# Editing a nanobody against an ESAT-6-like protein

How does a binder grip helices whose surface is largely polar and charged? Water already solvates such side chains well, so each hydrogen bond or salt bridge must repay the cost of displacing it. Where acids and bases lie close together, a charge that attracts one neighbour may also repel the next.

Here a nanobody (VHH) meets that problem on an ESAT-6-like protein from Microbacterium. All structures, and every rise or fall in binding, come from computation, with no experimental check.

Target sequence: MSERIMVTQAGMDQLIDQLRDAVQHFTQLLETLDQEVSTLRGRWTGEASDAYDRAQREWTAKLTALNELLAEHRHTTVRAQEIFQDARRKNEALWS

Starting nanobody: EVQLVESGGGLVQAGGSLRLFCAASGFFVDIAGISWLRQAPGKRREWVALITGSGNTYYADSVKDRFTISRDNAKNTVSLQMNSLKPEDTAIYFCARLLFVSRPEREDDYDYWGQGTQVTVSS

Folding the sequences together gives this model.
Amino acid sequence: MSERIMVTQAGMDQLIDQLRDAVQHFTQLLETLDQEVSTLRGRWTGEASDAYDRAQREWTAKLTALNELLAEHRHTTVRAQEIFQDARRKNEALWS
Amino acid sequence: EVQLVESGGGLVQAGGSLRLFCAASGFFVDIAGISWLRQAPGKRREWVALITGSGNTYYADSVKDRFTISRDNAKNTVSLQMNSLKPEDTAIYFCARLLFVSRPEREDDYDYWGQGTQVTVSS
């Protein structure tokens, strides 16, 4: 029971880190695109420019929401691990 | 829940230095854009510095070469080192999360703001 819980939490934490790295990669791509498009806006205006701004705001909002979700799940994983380790210490004290 | 909390403000003499901290919770700072902005008495809020999710840094002309923005991913904090302070740097300093990094002066592109920390530079 205890070892299985520890492995499951470590596996979840690693998955969270992998997803965080993927989100960072997409964030870097969108930041680069935003900077390049911003250079073109001096000559590219009107409805096409506004539509692009809206699309990029939507993508940024989704990646930002995922950032928040991953931060929430990491906090939950750490809390669960602390509870498990405290229970292990109490059980060891009973048998010593 | 997203929160930004500034600290490190205070009173300092002209020519002195001060370091501000922005503690973030509810998201990772290394995949978000974070700016420092400031509001002097009787003036509109102005952008000071930006660090992007990719780690690039940008500064307003008025603080370039005197201020340095940085972040600590392990502590999930962004900081602003302010050197060679002048009385015109006196303001309430805010940290805020920026959605579009190419337009840091647009207040509508920030979705979360800290409460601010006062910096006062005496002559």

Numbering is sequential along each chain and follows no antibody scheme. CDR1, CDR2 and CDR3 are the nanobody's binding loops. Each design is made from, and compared with, the best so far, called the incumbent.

## Leu99Arg/Phe100Glu/Arg106Phe

What happens when two hydrophobic CDR3 residues become charged and an arginine becomes aromatic?

Prediction: Binding is predicted to diminish greatly. In the incumbent, Leu99 rests against target Thr60, Phe100 lies on target Gln56 and Arg57, and Arg106 sits near that same positive Arg57. The new design cannot be placed reliably, so lost hydrophobic packing is only a plausible cause.

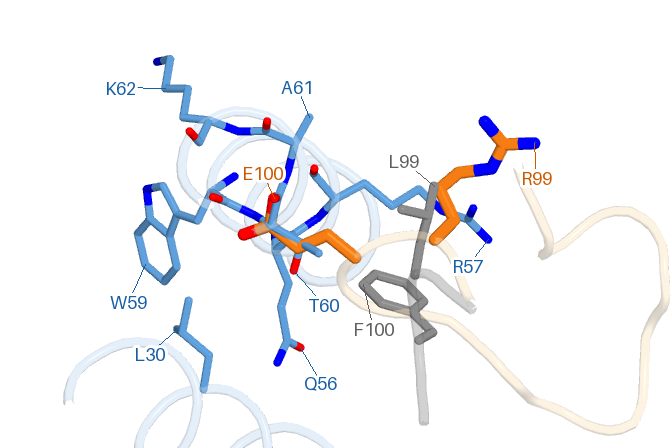
Phe100Glu and Leu99Arg overlaid on the incumbent's pose near target Gln56, Arg57 and Thr60, with old side chains gray, new ones orange and target residues blue. These views use one predicted model apiece and draw its polar contacts as dashes; some don't hold up in repeat predictions, and the text doesn't count them.

## Phe27Ser/Asp30Glu/Ile31Gln

Does a more polar CDR1 suit this surface?

Prediction: Predicted affinity is about the same, and the incumbent stays. Where Phe27 only grazes the target, Ser27 hydrogen-bonds to target Glu68. Gln31 keeps isoleucine's contact with target Val23 and bonds to the backbone of target Asn67. However, Glu30 lacks aspartate's salt bridge to target Arg20, and binder Phe28 leaves that arginine as the pose shifts. Gains and losses may cancel.

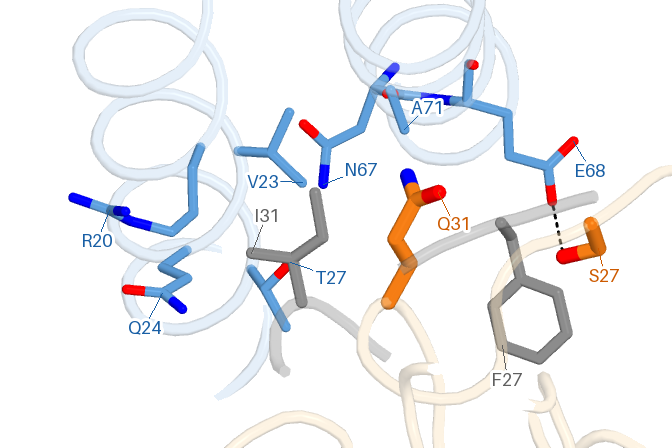
Ile31Gln and Phe27Ser with target Val23, Asn67 and Glu68.

## Ile31Asn

Can a short amide stand in for this CDR1 isoleucine?

Prediction: Affinity is expected to hold steady, and the edit is not kept. Asn31 preserves the packing against target Val23, Gln24 and Asn67 and adds a hydrogen bond to the Gln24 backbone. That bond may merely repay the cost of taking the amide out of water.

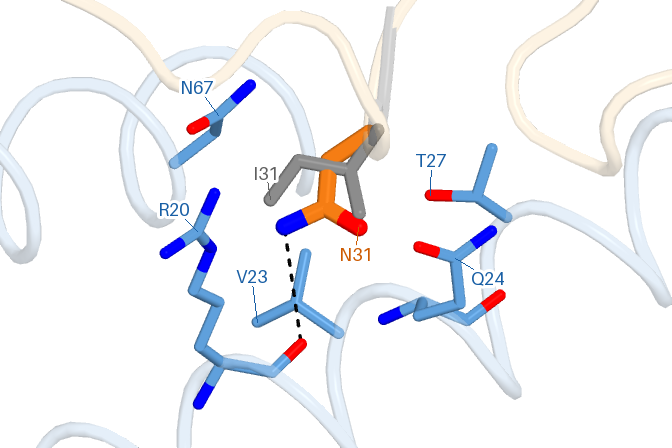
Ile31Asn beside target Val23, Gln24 and Asn67.

## Gly53Ala

What does an added methyl group do in CDR2?

Prediction: It is expected to enhance affinity, and this design becomes the incumbent. Gly53 bonds through its backbone to target Gln24 and Glu31, while Ala53 keeps only the Glu31 bond. Binder Thr52 and Ser54 also shed contacts, although binder Ile31 now reaches target Arg20. These changes do not readily explain the gain; alanine may help by restricting a flexible loop.

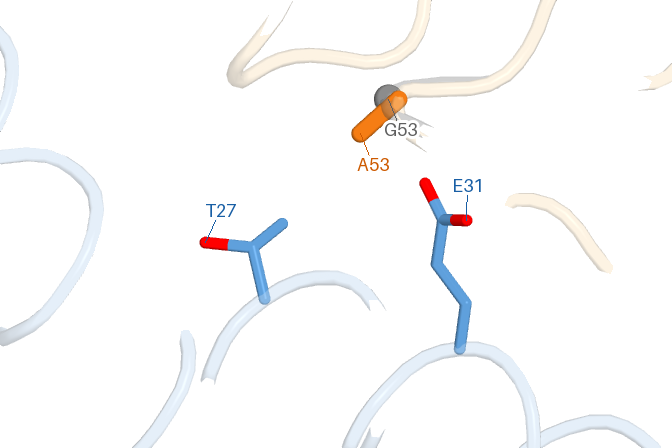
Gly53Ala with target Thr27 and Glu31.

## Arg97Lys

Does it matter which positive side chain sits at the base of CDR3?

Prediction: Predicted affinity hardly moves, so Arg97 remains. Its salt bridge to target Glu68 gives way to packing and hydrogen bonding between Lys97 and target Thr64. Binder Tyr112 picks up a hydrogen bond to target Glu68, which may compensate.

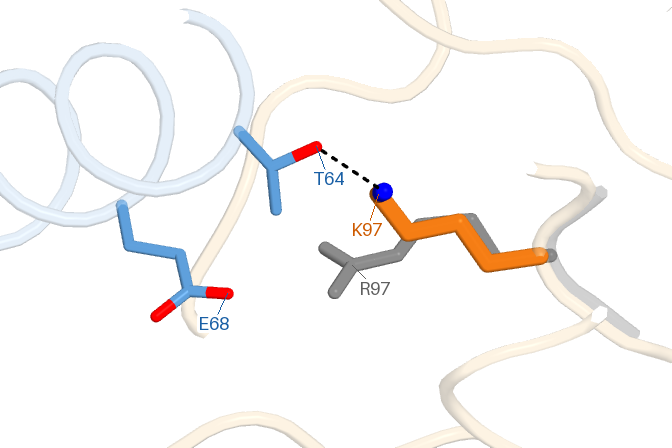
Arg97Lys near target Thr64 and Glu68.

## Asp109Tyr

How does an aromatic ring compare with an acid in CDR3?

Prediction: The design is an equivalent predicted binder and is set aside. Asp109 forms a salt bridge with target Arg57, whereas Tyr109 lies against it. Arginine can partner either acids or rings, and here the exchange appears even.

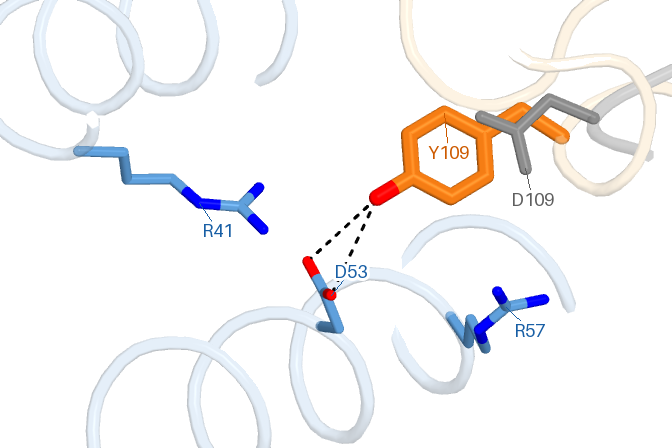
Asp109Tyr with target Arg41, Asp53 and Arg57.

## Ile31Gln

How does glutamine fare as the only edit in CDR1?

Prediction: Predicted affinity is lower, and Ile31 stays. Isoleucine packs against target Arg20, Val23, Gln24 and Asn67. Glutamine still meets Val23 and Gln24, but trades the Arg20 packing for a bond to its backbone and loses Asn67. Both earlier designs with an amide here retain contact with target Asn67, so that loss may matter more than polarity itself.

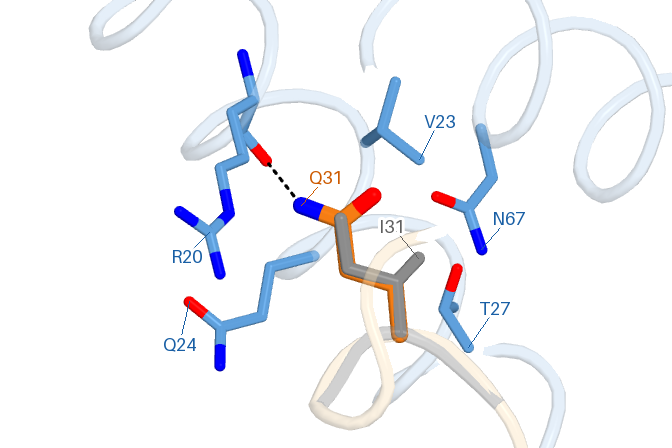
Ile31Gln among target Arg20, Val23, Gln24 and Asn67.

## Arg106Gln

What follows from removing a positive charge in CDR3?

Prediction: Expected affinity is essentially unchanged, and the edit is dropped. Arg106 lies near target Arg57, while Gln106 makes no lasting target contact. Any repulsion relieved is probably weak, perhaps because water screens it.

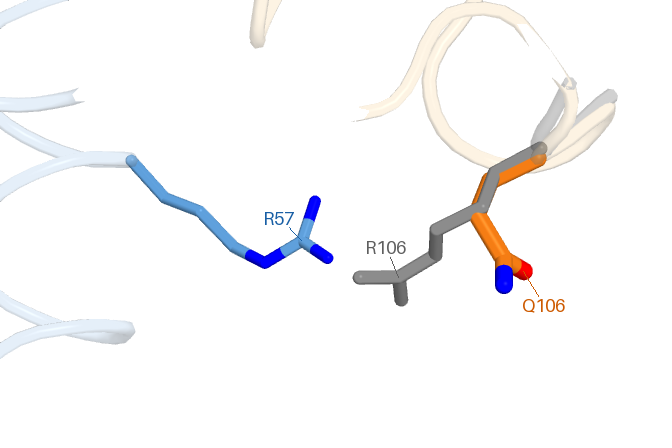
Arg106Gln and target Arg57.

## Arg106Asn

Does a shorter amide behave differently at this position?

Prediction: Predicted binding is again level, and Arg106 is retained. Asn106 also removes the like-charge pairing with target Arg57 without finding a partner. Together, the two amides suggest that this position contributes little.

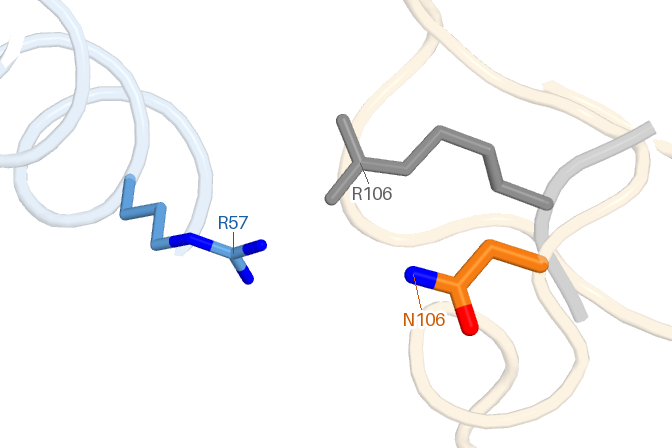
Arg106Asn and target Arg57.

## Ile31Val/Ala53His/Ser102Ala

What if side chains shrink in CDR1 and CDR3 while one grows in CDR2?

Prediction: This is a far poorer predicted binder, and the incumbent stands. No dependable pose emerges. Valine shortens the side chain facing target Arg20 and Asn67, histidine may crowd the area around target Glu31, and Ala102 lacks the hydroxyl that serine offers target Asp34. Any of these could contribute.

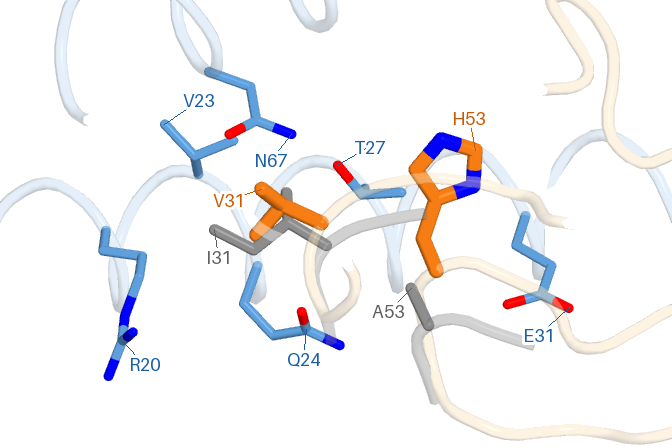
Ile31Val and Ala53His with target Arg20, Gln24, Glu31 and Asn67.

## Ala53Gly/Leu98Ala/Asp109Glu

How does restoring the CDR2 glycine combine with a smaller hydrophobe and a longer acid in CDR3?

Prediction: The edits are expected to reduce affinity sharply and are discarded. The model gives no trustworthy placement. Gly53 undoes an earlier gain, and Glu109 could disturb the salt bridge to target Arg57. Binder Leu98 has no persistent target contact but might support its loop. These effects cannot be separated.

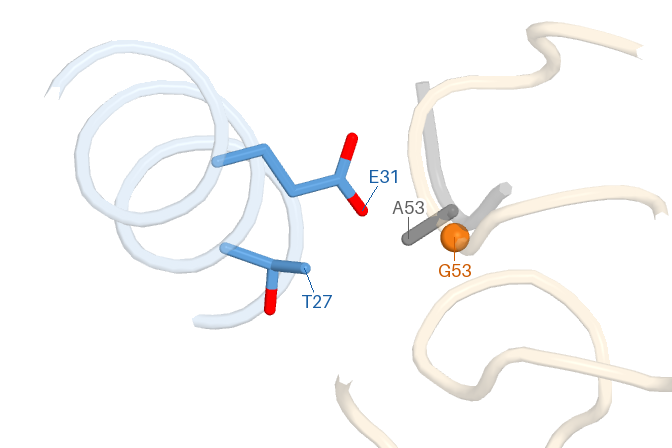
Ala53Gly beside target Thr27 and Glu31.

## Gly33Ala

What does a methyl group do at this CDR1 glycine?

Prediction: It is predicted to boost binding, and Ala33 joins Ala53 in the incumbent. Gly33 makes no regular target contact and Ala33 only brushes target Glu31, but binder Val101 gains packing against target Gln35. The benefit may be indirect, through the shape or stiffness of the loops.

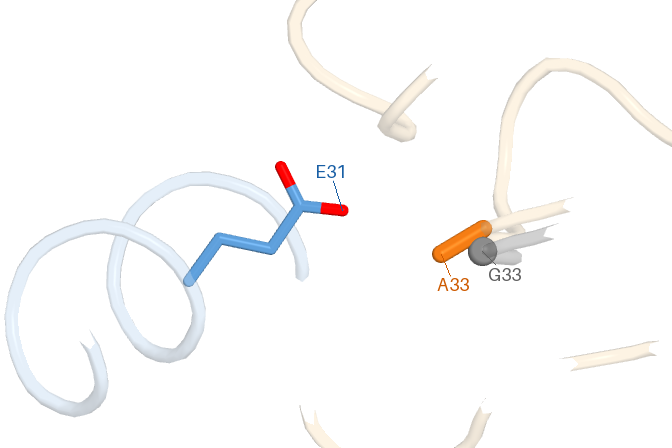
Gly33Ala near target Glu31.

## Phe100Arg

Can arginine take the place of this CDR3 ring?

Prediction: The design is a poorer predicted binder, so Phe100 stays. The ring lies against target Gln56, Arg57 and Thr60. Arginine adds a salt bridge to target Asp53 and hydrogen-bonds to Gln56, but the pose shifts. Binder Val2 loses target Glu68, and binder Phe28 loses target Asn67 and Leu70. Attractive local bonds may come at the expense of the fit elsewhere.

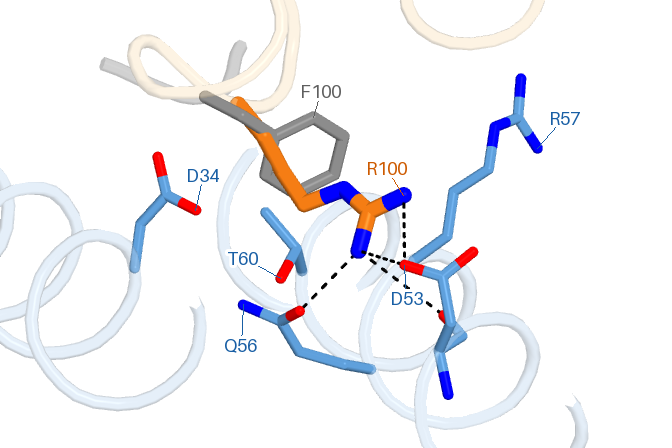
Phe100Arg with target Asp34, Asp53, Gln56 and Arg57.

## Ile31Leu/Phe100Ile/Asp108Glu

What comes of conservative edits across CDR1 and CDR3?

Prediction: Predicted affinity is similar, and none is carried forward. Leu31 keeps its packing with target Arg20, Gln24 and Asn67 but loses Val23. Ile100 holds target Gln56 and Arg57 but loses Thr60. Glu108 skims target Arg57, where aspartate has no steady partner. New contacts, including a salt bridge from binder Arg103 to target Asp53, may offset the losses.

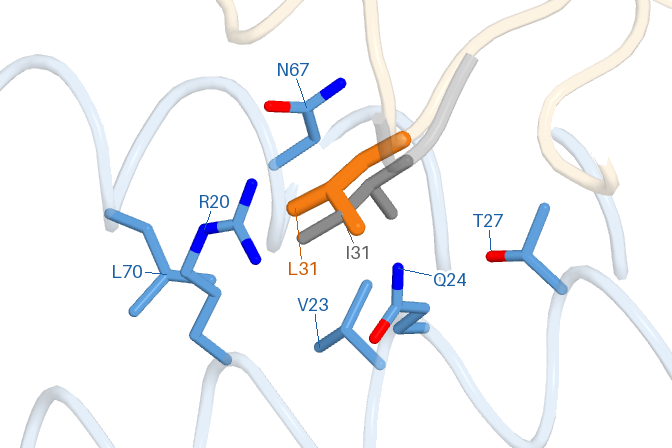
Ile31Leu among target Arg20, Val23, Gln24 and Asn67.

## Asp30Arg/Ser102Met/Arg103Ile

What about reversing a CDR1 charge and making CDR3 more hydrophobic?

Prediction: Predicted affinity is much lower, leaving the incumbent in place. Without a credible new pose, only the old contacts offer clues. Arg30 replaces the acid paired with target Arg20 with a like charge, and Met102 removes the hydroxyl bonded to target Asp34. These changes may outweigh any relief from removing binder Arg103's charge near target Arg41.

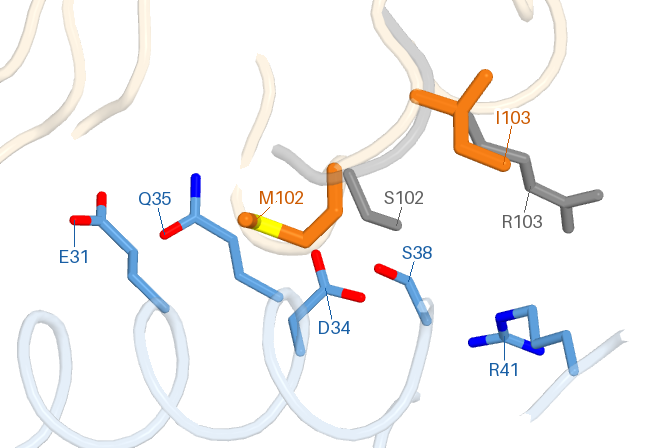
Ser102Met and Arg103Ile overlaid on the incumbent's pose near target Asp34, Ser38 and Arg41.

## Gly26Lys/Tyr58Gln/Phe100Glu

How do a base in CDR1, an amide in CDR2 and an acid in CDR3 act together?

Prediction: They are predicted to diminish binding and are not adopted. Lys26, like glycine, scarcely reaches target Glu68 and Ala71. Gln58 loses tyrosine's hydrogen bond to target Gln35. Glu100 gives up the ring's packing and sits near the negative target Asp34, which also loses its bond to the side chain of binder Ser102. Both repulsion and lost contacts are plausible causes.

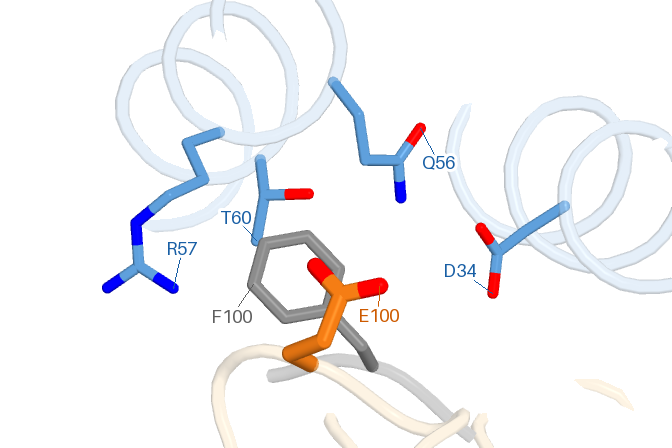
Phe100Glu with target Asp34, Gln56, Arg57 and Thr60.

## Ile31Leu/Phe100Arg/Asp109Tyr

What happens when these previously tried CDR1 and CDR3 edits meet?

Prediction: Predicted affinity is higher, and all three enter the incumbent. Arg100 gives up phenylalanine's packing with target Arg57 and Thr60, keeps Gln56, and forms salt bridges to target Asp34 and Asp53 despite nearby Arg41. Leu31 loses target Val23 but retains Arg20, Gln24 and Asn67. Binder Asp30 loses its backbone bond to target Gln24. At position 109, neither the outgoing aspartate nor the tyrosine now has a steady target contact.

Phe100Arg alone lowers predicted affinity, so context matters. Its companions may let arginine reach both acids without displacing CDR1, but no single edit can take the credit.

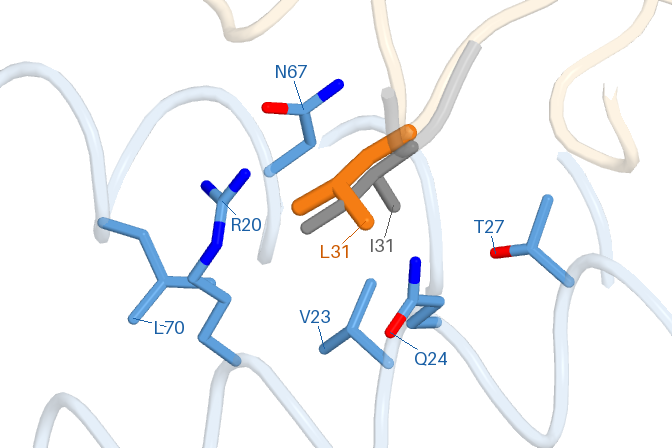
Ile31Leu with target Arg20, Gln24, Asn67 and Leu70.

## The resulting nanobody

The best design overall carries Ile31Leu/Gly33Ala/Gly53Ala/Phe100Arg/Asp109Tyr. It is a far better predicted binder than the start, although confidence in its modelled interface is moderate.

Final sequence: EVQLVESGGGLVQAGGSLRLFCAASGFFVDLAAISWLRQAPGKRREWVALITASGNTYYADSVKDRFTISRDNAKNTVSLQMNSLKPEDTAIYFCARLLRVSRPEREDYYDYWGQGTQVTVSS

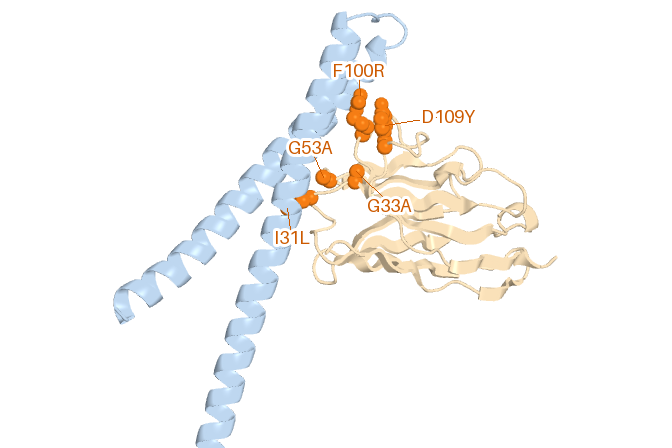
The whole complex, with the target pale blue, the binder pale orange and side chains that differ from the start as orange spheres.

## What this target wants from a binder

In CDR1, the predictions favor hydrophobic packing. Binder Phe28, never itself edited, lies against target Arg20, Leu70, Ala71 and Arg74. Position 31 suits a side chain that spans target Gln24 and Asn67, as isoleucine, leucine and even asparagine do. An acid at binder position 30 complements target Arg20.

The target's acids call for hydrogen-bond donors and well-placed bases: binder Ser54 for target Glu31, binder Ser102 for target Asp34, and binder Arg97 for target Glu68, though lysine is tolerated at 97. Binder Tyr58 bonds to target Gln35, while binder Leu99 and Val101 supply nonpolar packing. Position 100 accepts a hydrophobe, and arginine is favored there only alongside Leu31 and Tyr109. The clearest individual gains come from alanine in place of glycine at binder positions 33 and 53, whereas single edits at 106 and 109 change little.

The predictions disfavor Ile31Gln on its own. They also disfavor designs that put an acid at binder position 100, reverse the charge at 30, place histidine at 53 or remove the Ser102 hydroxyl, although each of those warnings rests on edits made in combination.